# Side-chain replacements in a minibinder against DisA

The target is the DAC domain of the DNA integrity scanning protein DisA from Acetivibrio thermocellus.

Target sequence: DDEIIEVLRMMAPGTSLREGLDNILLARTGALIVIGDSEKVLSLVDGGFYINKDYTPAHIYELAKMDGAIILSKDLKKILYANALLVPDTSIPTAETGTRHKTADRVAKQTGEVVVSISQRRNIITIYMGSRKYILRET

Starting minibinder sequence: QMSENEKRNEKMLKMIKEVAKEARKKYGEKASKSQLIDYYIKKYGKDDEKIDAFYALYRVFKEEIINQ

In silico complex, binder last:
Amino acid sequence: DDEIIEVLRMMAPGTSLREGLDNILLARTGALIVIGDSEKVLSLVDGGFYINKDYTPAHIYELAKMDGAIILSKDLKKILYANALLVPDTSIPTAETGTRHKTADRVAKQTGEVVVSISQRRNIITIYMGSRKYILRET
Amino acid sequence: QMSENEKRNEKMLKMIKEVAKEARKKYGEKASKSQLIDYYIKKYGKDDEKIDAFYALYRVFKEEIINQ
Repeated sequence: DDEIIEVLRMMAPGTSLREGLDNILLARTGALIVIGDSEKVLSLVDGGFYINKDYTPAHIYELAKMDGAIILSKDLKKILYANALLVPDTSIPTAETGTRHKTADRVAKQTGEVVVSISQRRNIITIYMGSRKYILRET
Repeated sequence: QMSENEKRNEKMLKMIKEVAKEARKKYGEKASKSQLIDYYIKKYGKDDEKIDAFYALYRVFKEEIINQ
């Protein structure tokens, strides 16, 4: 419970992370974002570009225009990778129907890191944390 | 030794530097998105995924590219 409160606080309206997520949502590019650069996360990354730039709402907005996943450092200070293919264990069960959401759910379950999926079709932001799922609403 | 990700990044940044340099000569310091993409296509061919990566990386690394 305290973990989810901290996660939701870092994405609260007015935060730098939320500004970036909202910009991506408005641009309708979709996104798959992992918050955490643990070895478990990095072992699932195939391909992509090593970015290693300071996180800003503008940077993540531009990088989300590429397909694939964006990997942020746990402290949210850096964008480490973009255009990464995440390859989670497909035997991990998921109730999700879309490929992006299936991947997000599986990666969150497999790694324990927070994963954010932004749906261009449904215009929603979904947070996956372990086996938990949360949908962010507009303020 | 560089990772595959770092090698791809360096290759793309090299291409971005070349395109930005040439576009600056022709269109001036503030070449538009379409002008940059047109020059990229002229030099490297049309590939939608590579064009998306080109422009996204240009925007993110623009400060390093322009201030050289």

All structures and binding effects described here are predicted by computation, not measured at the bench.

Round 1. Changing the binder's arginine 8 to alanine and arginine 59 to methionine leaves predicted binding essentially unchanged. Arg8, on helix 1, hydrogen bonds to the backbone of target Gly48 and lies against target Phe49, and alanine keeps neither contact. On helix 3, Met59 still rests against target Glu62 but cannot form the arginine's salt bridge. Neither arginine seems essential, although a new contact between binder Asn9 and target Tyr50 may compensate. The starting design remains the current lead.

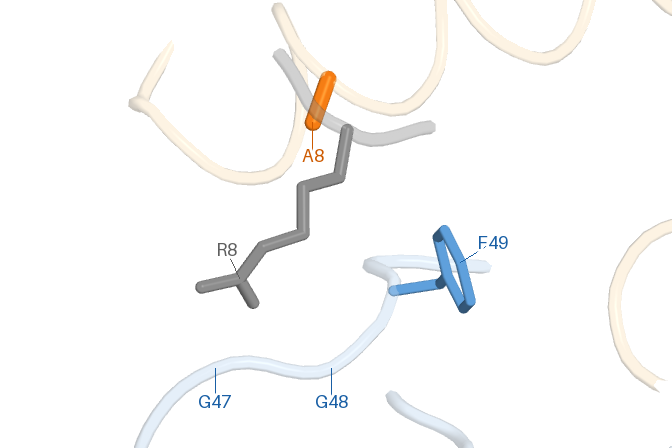
Arginine 8 to alanine beside target Gly47, Gly48 and Phe49, with the old side chain gray, the new one orange and target residues blue. Here and below, any dashes link polar atoms that lie close in one sampled model; some don't hold up in repeat predictions, and the text doesn't count them.

Round 2. Asparagine 5 to tryptophan, arginine 8 to tryptophan, methionine 12 to leucine and arginine 59 to alanine together score below the current lead. Trp5 spreads over the target loop from Gly47 to Tyr50 and touches Tyr81, while Trp8 and Leu12 meet target Phe49 and Ala59 stays against target Glu62. However, the hydrogen bonds from positions 5 and 8 to the loop backbone disappear, and binder Asn9 switches its bond from target Tyr50 to Gly48. The large rings may disturb how helix 1 sits on this loop, but no single replacement can be blamed, and none is kept.

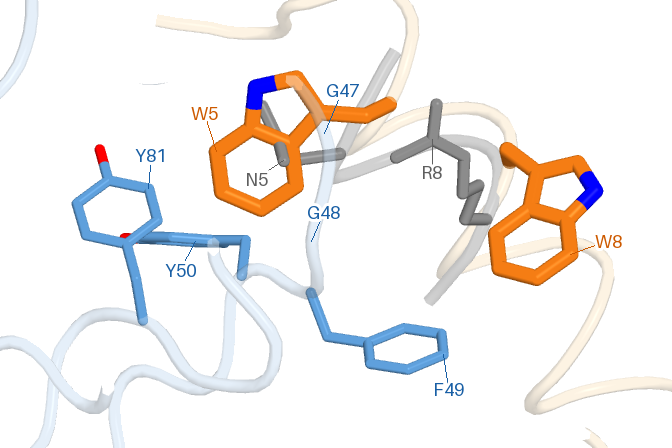
Asparagine 5 and arginine 8 to tryptophan, with target Gly47 through Tyr50 and Tyr81.

Round 3. Aspartate 52 to tryptophan, on binder helix 3, gives a predicted loss. The aspartate only grazes target Lys65 and Met66, whereas the indole lies against Lys65. Binder Asn9 gains contact with target Phe49 and Tyr50, but binder Ala53 loses touch with Phe49. Bulk here plausibly shifts the neighboring Ala53 off its hydrophobic seat, and the replacement is dropped.

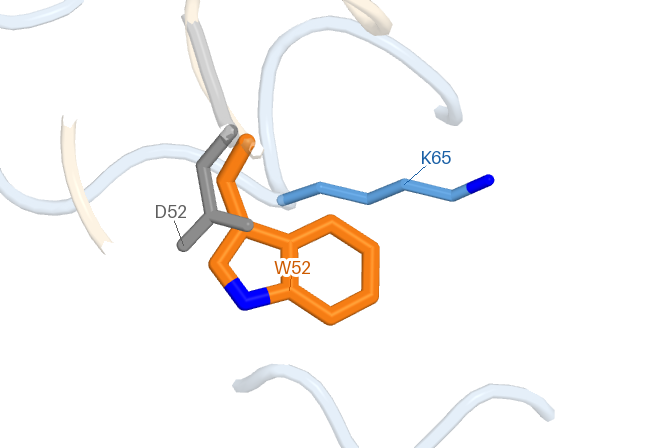
Aspartate 52 to tryptophan beside target Lys65.

Round 4. Asparagine 5 to leucine comes out about level with the current lead. Leucine keeps the contact with target Tyr81, but its side chain cannot hydrogen bond to the backbone of Gly47 and Gly48. Binder Met2 settles against target Tyr50 and Tyr81, while binder Arg8 leaves target Phe49. This looks like an even trade of polar for nonpolar contact, and the lead stays as it is.

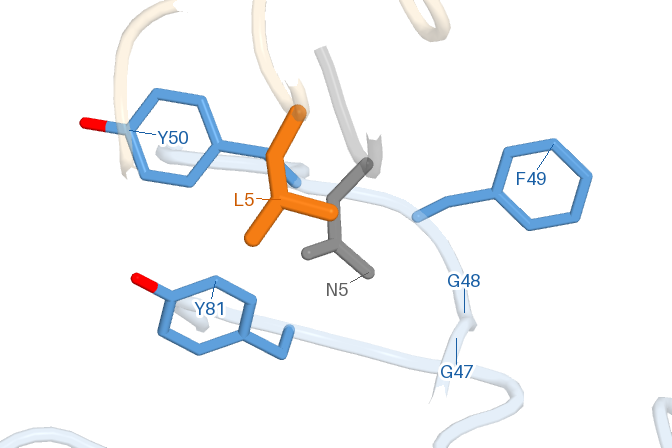
Asparagine 5 to leucine, with target Gly47 through Tyr50 and Tyr81.

Round 5. With glutamate 64 to glutamine, predicted binding is much the same. The salt bridge from this end of helix 3 to target Lys53 fades to a glancing contact. Meanwhile, binder Met2 reaches target Leu42 and Tyr81, and binder Asn5 leans on target Gly47 but loses its bond to Gly48. The salt bridge may be worth little, as is common when water competes for the charges. Glu64 stays.

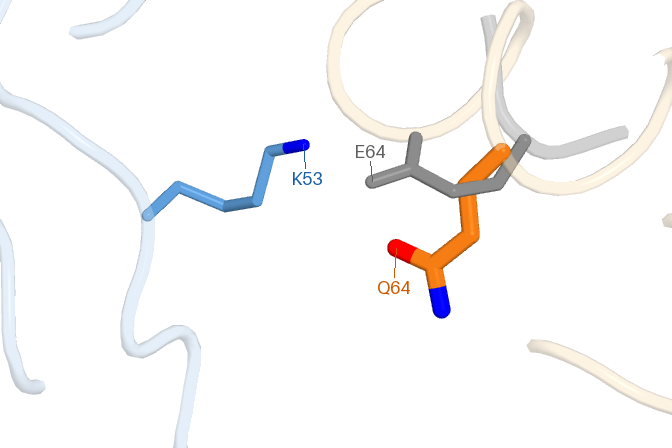
Glutamate 64 to glutamine beside target Lys53.

Round 6. Glutamate 6 to methionine, arginine 8 to phenylalanine, alanine 56 to histidine and leucine 57 to tryptophan produce a large predicted loss. In the current lead, Glu6 touches target Tyr50, Arg8 and Leu57 touch target Phe49, and Ala56 meets target Met66. The altered binder cannot be placed reliably, so its contacts should not be interpreted. Crowding around Phe49 and Met66 is a reasonable guess at the cause, and the whole set is discarded.

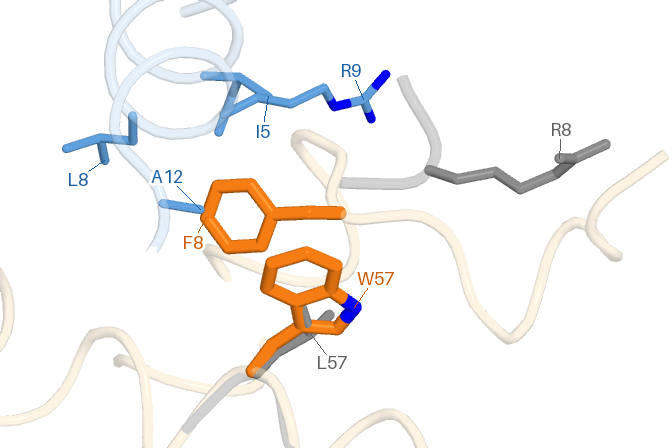
Arginine 8 to phenylalanine and leucine 57 to tryptophan, with the old binder laid onto the new pose and target Ile5, Leu8, Arg9 and Ala12 drawn.

Round 7. Arginine 8 to alanine, lysine 30 to glutamate, glutamate 49 to alanine and arginine 59 to methionine make no appreciable difference to the prediction. Ala49 removes a negative charge near target Asp67, and position 30, in a binder loop, has no lasting target contact either way. Ala8 and Met59 behave as in round 1. Binder Asn5 now touches target Gly47 but loses its hydrogen bonds and its contact with Tyr81, while binder Gln1 bonds to target Asp46 and binder Met2 meets Tyr81. Any relief of repulsion is apparently small or offset, and the starting design still leads.

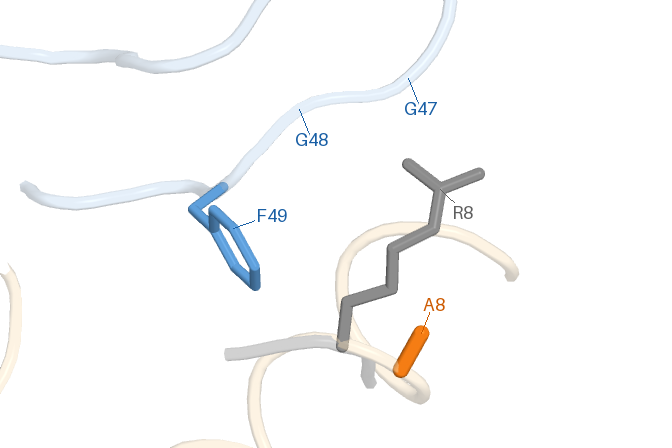
Arginine 8 to alanine, with target Gly47, Gly48 and Phe49.

Round 8. Alanine 53 to serine with leucine 57 to tryptophan comes out far behind in the prediction. Both original helix 3 residues touch target Phe49, and Ala53 also meets target Met66. After the change, the binder's placement is again uncertain. Trp57 is shared with round 6, which makes it the natural suspect, but it is never tested alone, and a serine hydroxyl in this nonpolar patch could also be costly. Neither is retained.

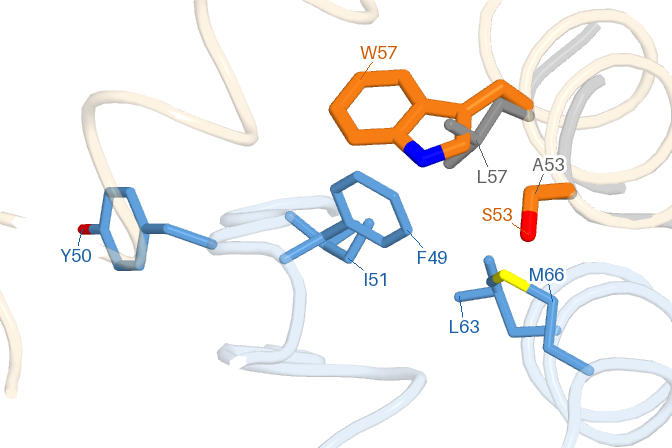
Leucine 57 to tryptophan and alanine 53 to serine, with target Phe49, Tyr50, Ile51, Leu63 and Met66.

Round 9. Glutamate 4 to lysine with asparagine 5 to alanine brings a large predicted gain. Ala5 gives up the asparagine's bonds to target Gly47 and Gly48, nestles against Phe49, Tyr50 and Tyr81, and forms a backbone-to-backbone hydrogen bond with Tyr50. Binder Asn9 also comes to lie against Tyr50. A small side chain probably lets helix 1 approach the loop more closely, which would fit the lack of benefit in the leucine and tryptophan variants. Where Glu4 has no stable contact, Lys4 brushes target Asp46 with a complementary charge. The two effects cannot be separated, and both replacements enter the new current lead.

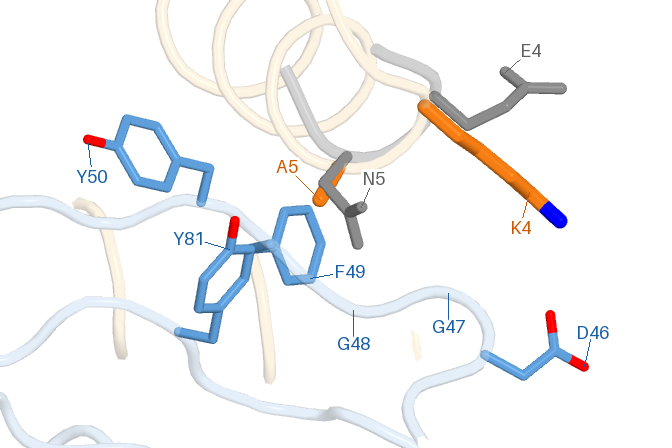
Asparagine 5 to alanine and glutamate 4 to lysine, with target Asp46 through Tyr50 and Tyr81.

Round 10. Asparagine 9 to threonine scores slightly above the current lead. Threonine preserves the contact with target Tyr50 and the hydrogen bond to its backbone, but no longer touches Phe49, and binder Ala5 loses its own backbone bond. The contacts do not explain the small predicted gain, though they show that a compact hydroxyl side chain can supply the bond from position 9. Thr9 is carried forward.

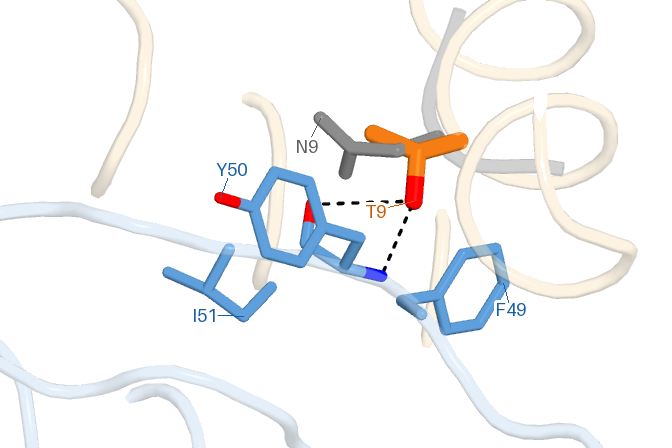
Asparagine 9 to threonine, with target Phe49, Tyr50 and Ile51.

Round 11. Arginine 8 to asparagine, alanine 53 to leucine, leucine 57 to isoleucine and arginine 59 to lysine leave predicted binding about where it is. Asn8 keeps the bond to target Gly48 and the contact with Phe49, though not the bond that Arg8 makes to target Asn83 in this lead. Leu53 and Ile57 both still meet target Phe49 and Met66, Lys59 preserves the salt bridge to target Glu62, and binder Ala5 regains its backbone bond. The hydrophobic patch seems to accept other aliphatic shapes without rewarding them, and the set is not adopted.

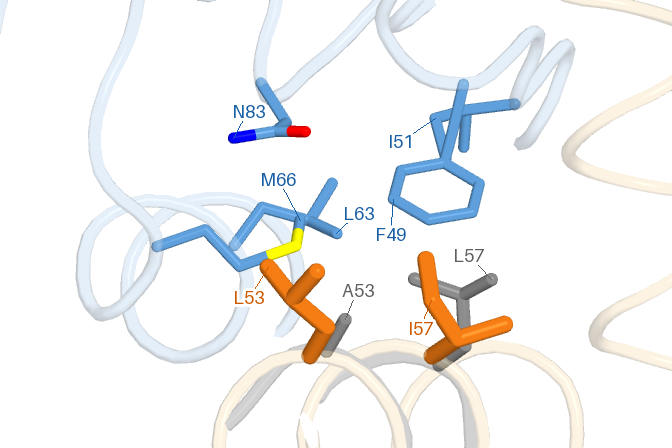
Leucine 57 to isoleucine and alanine 53 to leucine, with target Phe49, Ile51, Leu63, Met66 and Asn83.

Round 12. Arginine 59 to methionine, now on its own, scores on a par with the current lead. Methionine lies along target Glu62 without pairing with its charge, and binder Arg8 loses some contact with target Gly48. This is the cleanest sign that the salt bridge adds little to predicted binding. The lead keeps Arg59.

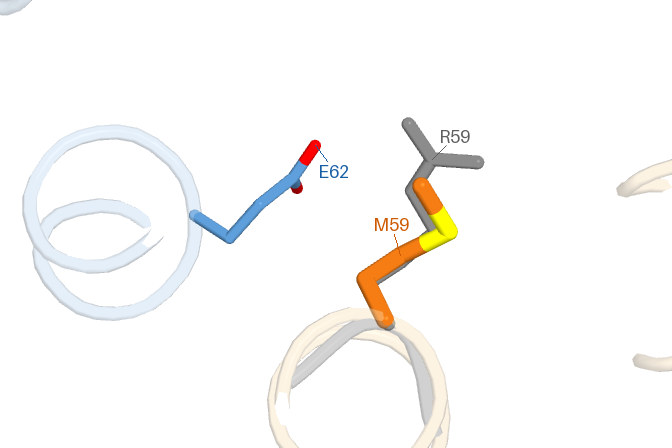
Arginine 59 to methionine beside target Glu62.

Round 13. Arginine 8 to alanine, serine 34 to lysine, aspartate 52 to lysine and isoleucine 66 to aspartate come out slightly ahead in the prediction. Ala8 loses the hydrogen bonds to target Gly48 and Asn83 but still touches Phe49, and the backbone bond between binder Ala5 and target Tyr50 returns. Lys52 skims target Asp67 as well as Lys65 and Met66, so reversing this charge may help. Binder positions 34, on helix 2, and 66, on helix 3, make no persistent target contact before or after. No one replacement can take the credit, and all four pass into the current lead.

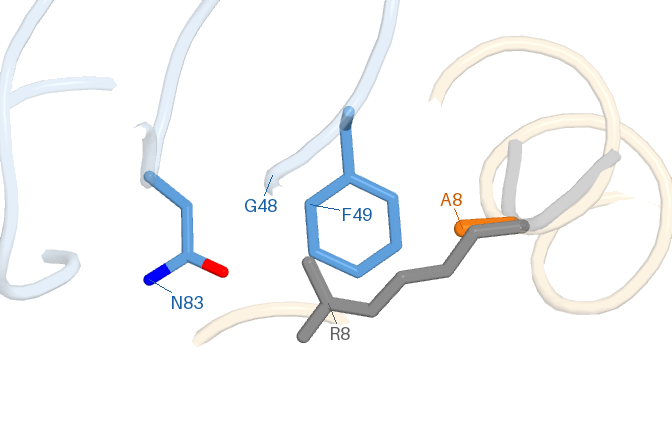
Arginine 8 to alanine, with target Gly48, Phe49 and Asn83.

Round 14. Methionine 2 to leucine, isoleucine 16 to alanine, tyrosine 39 to glutamine and tyrosine 55 to histidine yield neither a predicted gain nor a loss. Leu2, near the binder's N terminus, picks up target Leu42 and Tyr81, while the other three positions remain off the interface. Contacts from binder Lys4 to target Gly47 and from binder Ala53 to target Met66 are lost, perhaps cancelling any benefit. These replacements are left out.

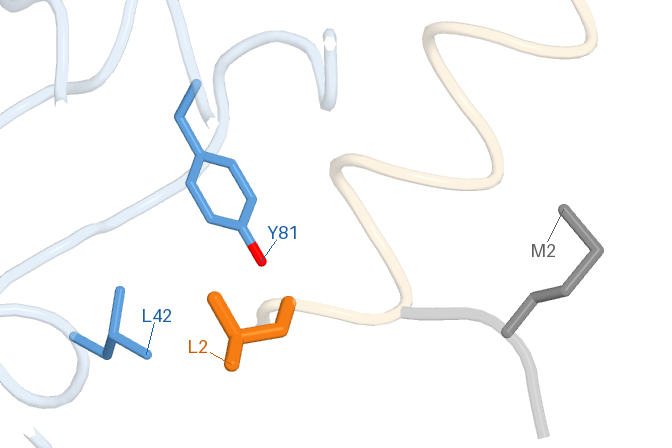
Methionine 2 to leucine beside target Leu42 and Tyr81, with the old binder laid onto the new pose.

The best design overall is the one from round 13, which scores far above the start and has a confidently predicted interface. It carries Lys4 and Ala5 from round 9, Thr9 from round 10, and Ala8, Lys34, Lys52 and Asp66 from round 13.

Final sequence: QMSKAEKATEKMLKMIKEVAKEARKKYGEKASKKQLIDYYIKKYGKDDEKIKAFYALYRVFKEEIDNQ

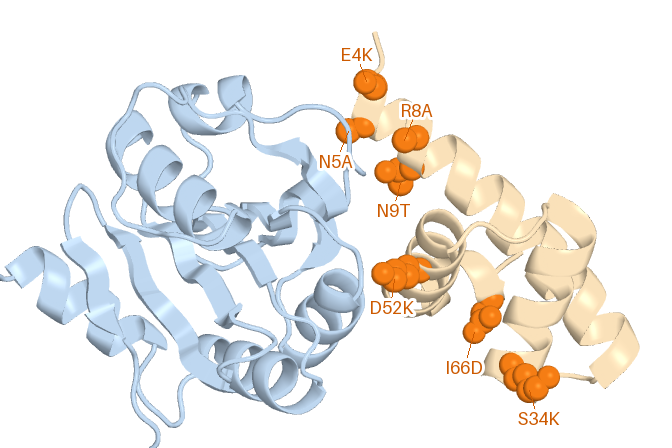
The whole final complex, with the target pale blue, the binder pale orange and side chains that differ from the start as orange spheres.

The predictions favor a binder that fits two helices closely around target Phe49. On helix 1, the favored combination is a small residue at position 5, whose backbone can bond to target Tyr50, and a positive one at position 4, which in the final model forms a salt bridge with target Asp46. Position 9 suits a compact hydrogen-bonding side chain aimed at the Tyr50 backbone. Alanine suffices at position 8, joining binder Met12 against Phe49.

On helix 3, the models favor aliphatic side chains at positions 53, 56 and 57, covering target Phe49, Leu63 and Met66. Binder Val60 and Phe61 extend this surface toward target Ile51, Lys53 and His59, although neither is varied here. The salt bridges from binder positions 59 and 64 each appear dispensable. The main thing to avoid is added aromatic bulk at the interface: every design with tryptophan at position 5, 8, 52 or 57 has reduced predicted binding, most severely those containing Trp57, though only Trp52 is tested alone.